The surface covered by this nanobody lay on the DNA sulfur modification protein DndE from Desulfovibrionaceae. It combined strand residues with the sides of helices and a little loop, mixing charged, polar and hydrophobic side chains. Every structure and every change in binding described here came from computational prediction, with nothing measured at the bench.

The target, possibly one domain of the protein: MEELTIQRIPFTKDADNKLRSLKARTGITPNILCRIGFCMSLELPTEPNDVSEAEKGREINRFTLFGEYESCFLAMLAIWKKKKGSTCSLDELLIRHMNRGATSIAQSIHLFK

The starting nanobody: QVQLQESGGGLVQPGGSLRLSCAASGLTFSSYVMSWYRQAPGKERELVATTVSPSGITQYADSVKGRFTISRDNAKNTVSLQMNSLKPEDTAVYYCNLDELSGDWSEQYWGQGTQVTVSS

Residues are numbered sequentially along each chain, with no antibody scheme. At the outset, the binder's Val33 in CDR1 and Thr50 and Val52 in CDR2 gathered around target Phe63. CDR3 supplied most other contacts, including salt bridges from Asp99 to target Arg8 and from Asp104 to target Lys23. Each variant was compared with the parent sequence, meaning the best design up to that point.

For the V33L variant, the predicted strength of binding shrank. Leucine still touched target Phe63, but the binder's Thr50 lost contact with that ring, and its Gln59 lost a hydrogen bond to target Arg62. The longer side chain may have crowded its neighbors, and valine stayed.

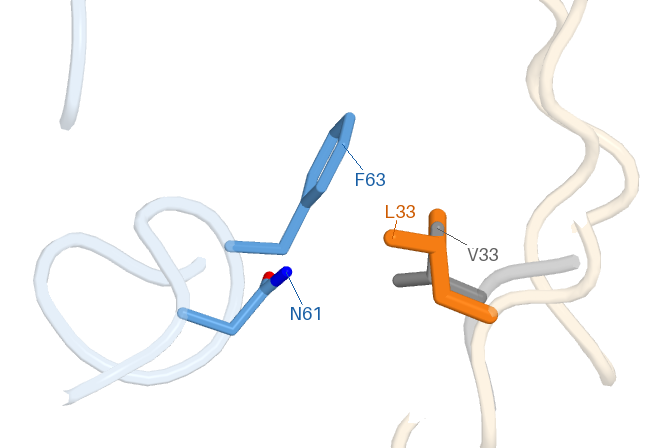
V33L beside target Asn61 and Phe63, with the old side chain gray, the new one orange and target residues blue. Only one of the repeated predictions is pictured each time, with dashes for its possible hydrogen bonds; the text counts only contacts that most of the models share.

Under V52W and D104Y together, the modelled affinity hardly moved. Tryptophan met target Phe63 as valine had, while tyrosine gave up the Lys23 salt bridge and lay against target Thr29, Pro30 and Asn31. Elsewhere, binder Tyr37 and Ser106 gained hydrogen bonds as Gln59 and Gly103 lost theirs. Gains and losses may have cancelled, and neither edit was kept.

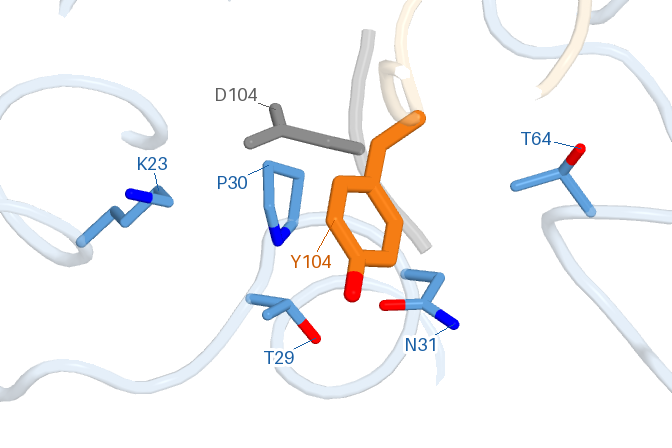
D104Y with target Lys23, Thr29, Pro30, Asn31 and Thr64.

The S102H edit was predicted to spare affinity for the target. Serine and histidine alike only grazed target Thr64, so the larger side chain found nothing new to hold. The parent sequence stood.

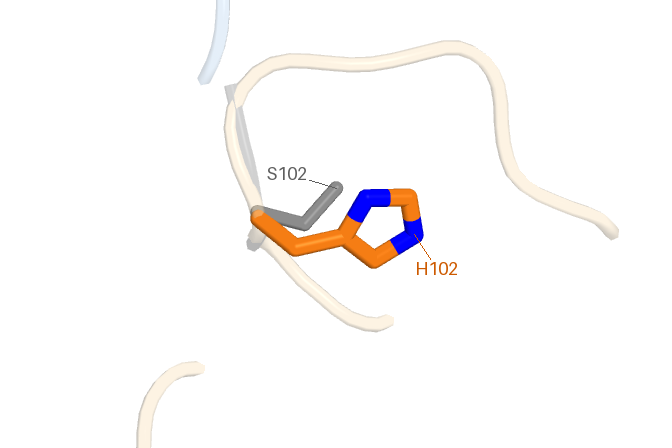
S102H, with no target residue near enough to draw.

Following L101I, the complex showed improved binding in the model. Leucine in CDR3 had touched target Asn61, Phe63 and Thr64, whereas isoleucine touched only Phe63, so the contacts alone did not explain the gain. Branching next to the backbone restricts a residue's conformations and may have steadied the loop. This variant became the parent sequence.

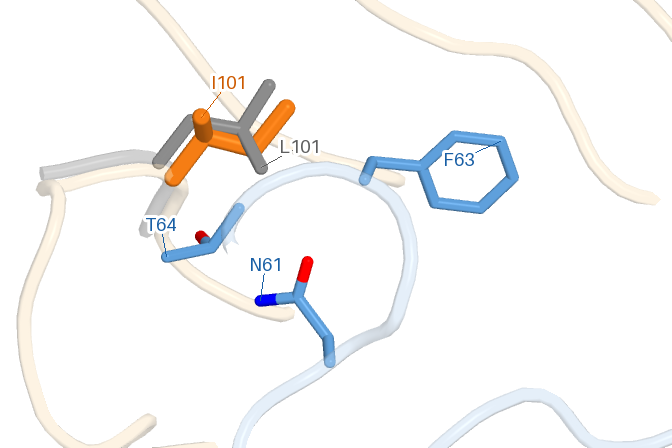
L101I with target Asn61, Phe63 and Thr64.

For the S102F variant, the computed strength of binding fell. In the new parent sequence, Ser102 made a backbone hydrogen bond to target Thr64, and phenylalanine preserved it. The ring gained no partner, but the contacts gave no clear cause for the decline. Serine was retained.

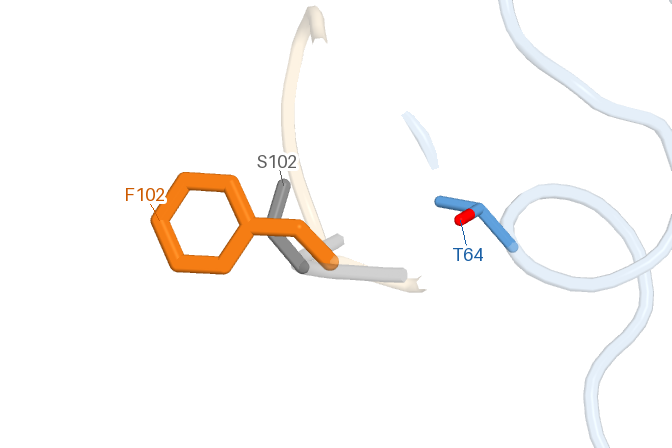
S102F beside target Thr64.

Under S106D, the expected affinity moved downward. Serine had hydrogen bonded to target Asn61 and, through its backbone, to Arg8. Aspartate concentrated its contacts on Asn61 and let go of Arg8, while the binder's Asp99 lost its own hydrogen bond to Asn61. The two carboxylates may have competed for one partner, and the edit was dropped.

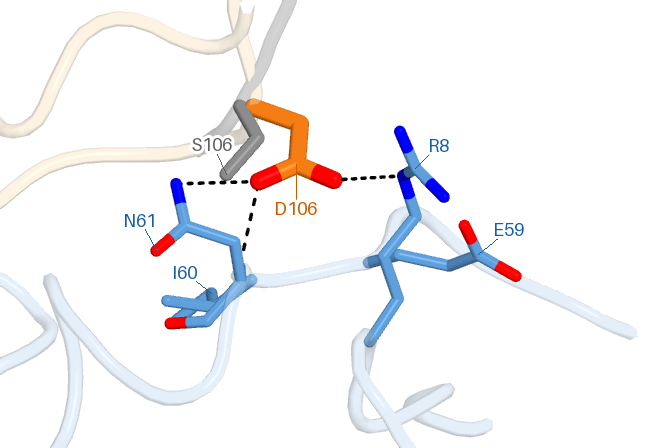
S106D with target Arg8, Glu59, Ile60 and Asn61.

The G103T edit boosted predicted affinity. Glycine had offered only a backbone-to-backbone hydrogen bond with target Asn31. Threonine kept that bond and also rested against Thr29 and Asn31, probably filling unused space with a side chain suited to these small polar neighbors. It was carried forward.

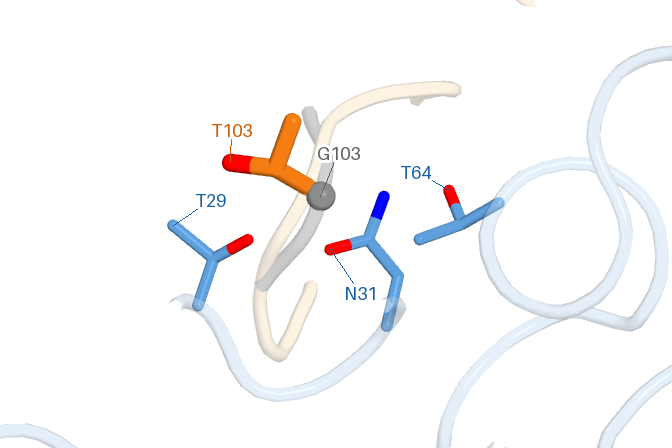
G103T with target Thr29, Asn31 and Thr64.

Following W105F, modelled binding improved. Tryptophan had sat among target Phe11, Asp16, Leu19, Arg58, Glu59 and Ile60, a pocket between helix and strand. Phenylalanine reached all of these and Pro30 too, suggesting that the smaller ring seated better. The hydrogen bond from binder Gln59 to target Arg62 disappeared and so seemed dispensable. Phe105 joined the parent sequence.

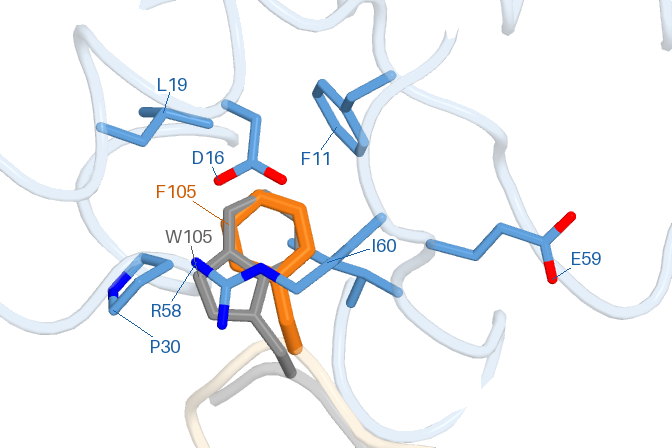
W105F among target Phe11, Asp16, Leu19, Pro30, Arg58, Glu59 and Ile60.

For the S102P variant, binding was predicted to weaken. The backbone hydrogen bond to target Thr64 survived, and binder Ile101 even gained contact with that residue. As with phenylalanine here, the contacts did not account for the loss, and serine stayed.

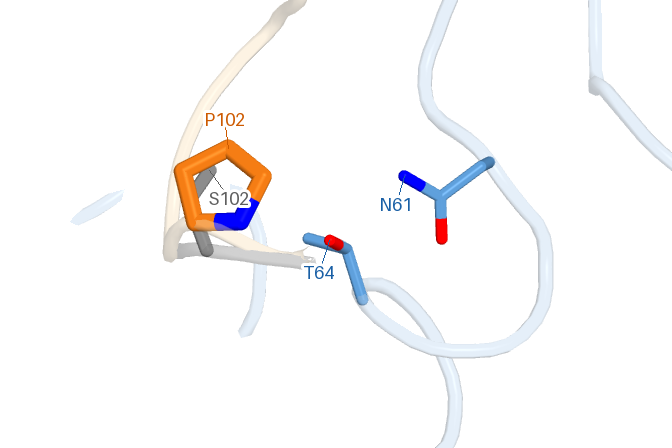
S102P with target Asn61 and Thr64.

Under I57T, the computed affinity stayed about level. This CDR2 position made no lasting contact with the target as either isoleucine or threonine, which probably explained its indifference to polarity. The edit was not adopted.

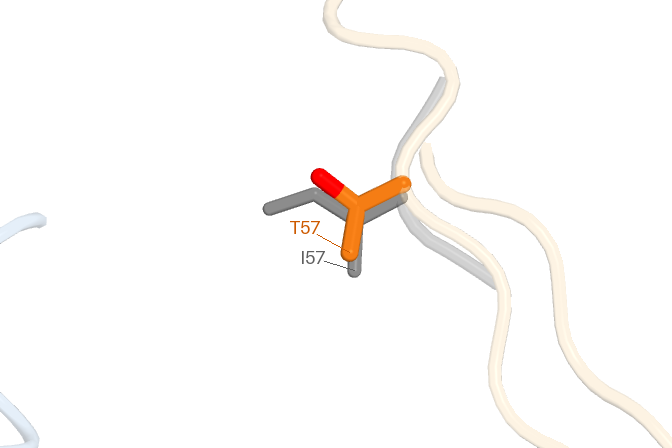
I57T, with no target residue close enough to appear.

The paired edits V33A and E100K were predicted to boost affinity. Alanine still touched target Phe63, and lysine kept the backbone hydrogen bond that glutamate had made to target Asn61. Binder Thr50 gained contact with Phe63, and Tyr37 a hydrogen bond to target Arg8. Ser106 exchanged its bond to Arg8 for one to the Asn61 backbone, and Phe105 lost touch with target Phe11. A smaller residue at 33 may have made room around Phe63, mirroring the leucine result, but neither edit was tested alone, so the credit could not be divided. Both were carried forward.

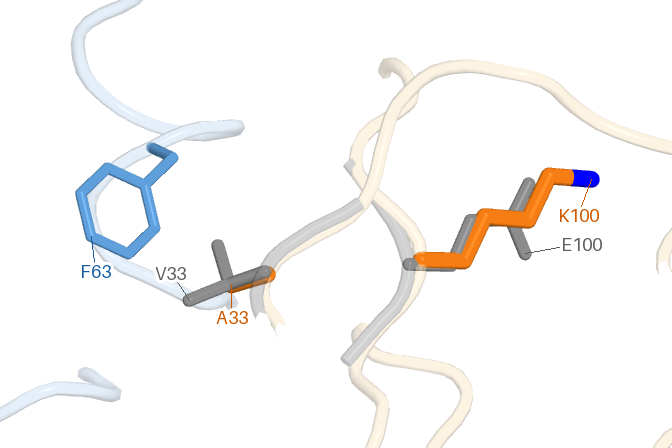
V33A and E100K, shown with target Phe63.

Following D99H, the complex showed severely impaired binding in the prediction. Aspartate had formed a salt bridge with target Arg8 and a hydrogen bond with Asn61, whereas with histidine the binder could not be placed reliably at all. A bulkier, mostly neutral ring presumably could not replace the carboxylate's pairing with arginine. Aspartate remained.

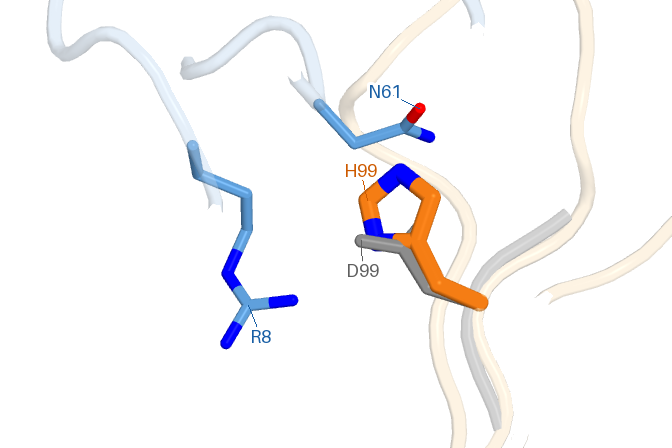
D99H laid onto the parent sequence's pose, with target Arg8 and Asn61.

For the F105H variant, the modelled strength of binding shrank sharply. Histidine lost all of phenylalanine's pocket contacts and merely brushed target Thr64. Binder Tyr37 and Gln108 lost their hydrogen bonds to target Arg8, and Ser106 its backbone pairing with target Glu59. New bonds from binder Gln59 and Ser106 did not compensate. The polar ring was probably a poor match for target Leu19, Pro30 and Ile60, and the edit was discarded.

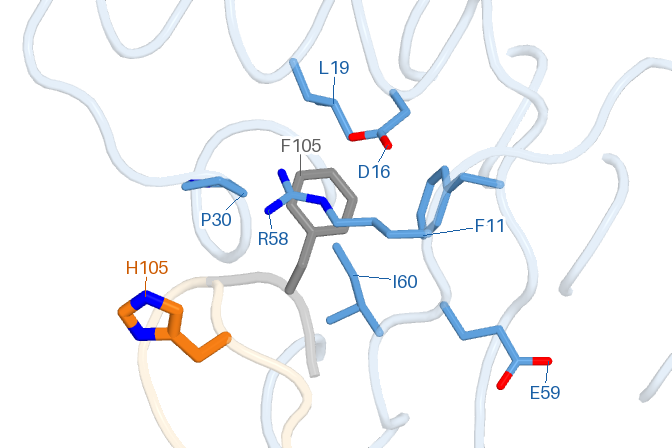
F105H with target Phe11, Asp16, Leu19, Pro30, Arg58, Glu59 and Ile60.

Under D99E, the predicted affinity declined. Glutamate preserved both the salt bridge to target Arg8 and the hydrogen bond to Asn61, so no missing contact explained the result. Taken with the histidine variant, it suggested that this site needed negative charge at the shorter reach of aspartate, which was kept.

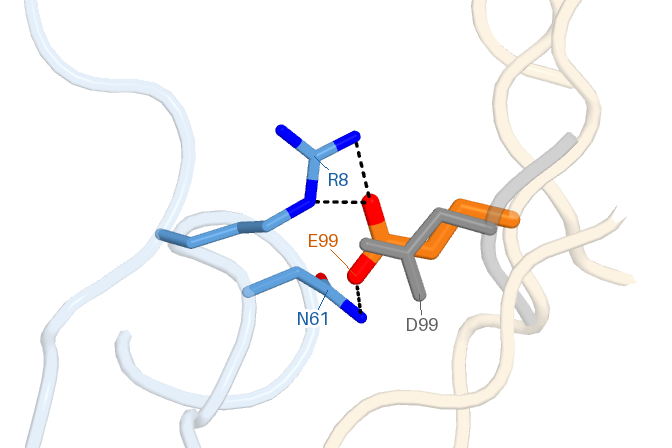
D99E with target Arg8 and Asn61.

Together, T103P and Q108R compromised the expected affinity. Proline kept the backbone bond to target Asn31 and the contact with Thr29, but no longer nestled against Asn31. Arginine gained a salt bridge to target Glu59, yet replaced glutamine's hydrogen bond to Arg8 with a close approach of like charges, and binder Tyr37 also lost its bond to Arg8. Repulsion was a plausible cause, though the two edits were not separated. Neither was retained.

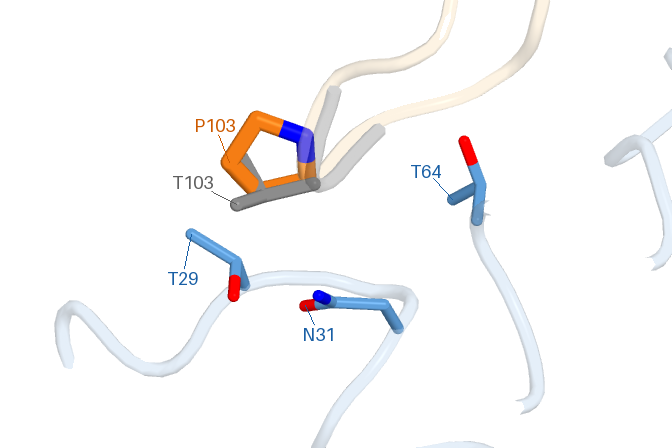
T103P with target Thr29, Asn31 and Thr64.

Following I101V, computed binding was essentially unchanged. Valine leaned on target Phe63 just as isoleucine had. Both branch next to the backbone, unlike leucine, which supported the idea that shape mattered more than size here. The parent sequence kept isoleucine.

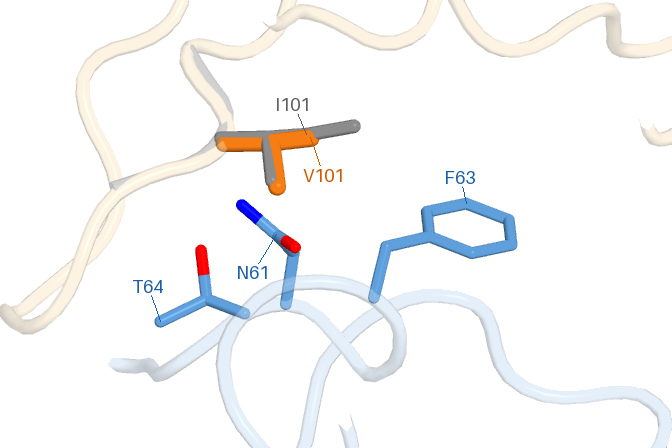
I101V with target Asn61, Phe63 and Thr64.

For the F105D variant, the predicted strength of binding dropped steeply. Like histidine, aspartate left the pocket and only skimmed target Thr64, and the same hydrogen bonds to target Arg8 and Glu59 vanished. Burying a carboxylate among hydrophobic side chains, near target Asp16 and Glu59, would likely have been costly. Phenylalanine stayed.

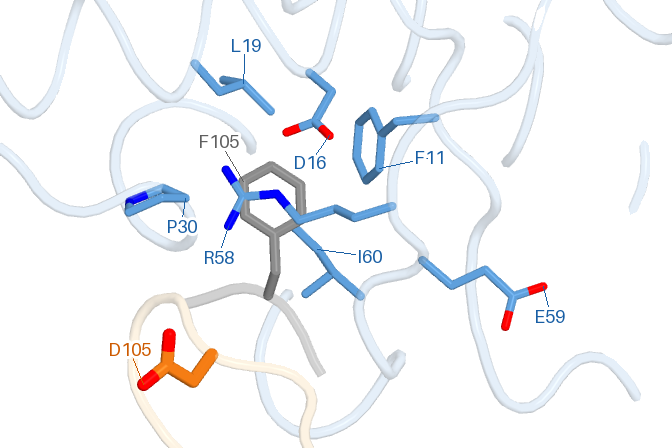
F105D with target Phe11, Asp16, Leu19, Pro30, Arg58, Glu59 and Ile60.

The best design overall carried V33A, E100K, L101I, G103T and W105F. It was predicted to bind far better than the starting nanobody, with a confidently modelled interface.

Its sequence: QVQLQESGGGLVQPGGSLRLSCAASGLTFSSYAMSWYRQAPGKERELVATTVSPSGITQYADSVKGRFTISRDNAKNTVSLQMNSLKPEDTAVYYCNLDKISTDFSEQYWGQGTQVTVSS

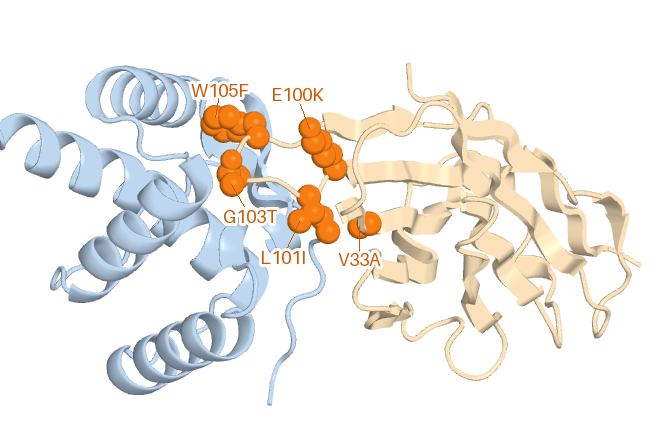
The whole final complex, with the target pale blue, the binder pale orange and side chains that differ from the start as orange spheres.

The predictions favored two anchors in CDR3. One was a hydrophobic ring at binder position 105, with phenylalanine ahead of tryptophan, in the pocket lined by target Leu19, Pro30 and Ile60. The other was aspartate at 99, facing target Arg8 and Asn61, with Tyr37 and Gln108 also hydrogen bonding to Arg8. Around target Phe63 they favored compact hydrophobic side chains: isoleucine or valine at 101, and alanine at 33, the latter tested only alongside Lys100. Threonine at 103 suited target Thr29 and Asn31, and serine served at 102 and 106, where the backbone bonded to the target.

The models argued most strongly against a polar or charged residue at 105 and histidine at 99. They also disfavored glutamate at 99, leucine at 33, phenylalanine or proline at 102, aspartate at 106, and proline at 103 combined with arginine at 108, which set a positive charge beside target Arg8.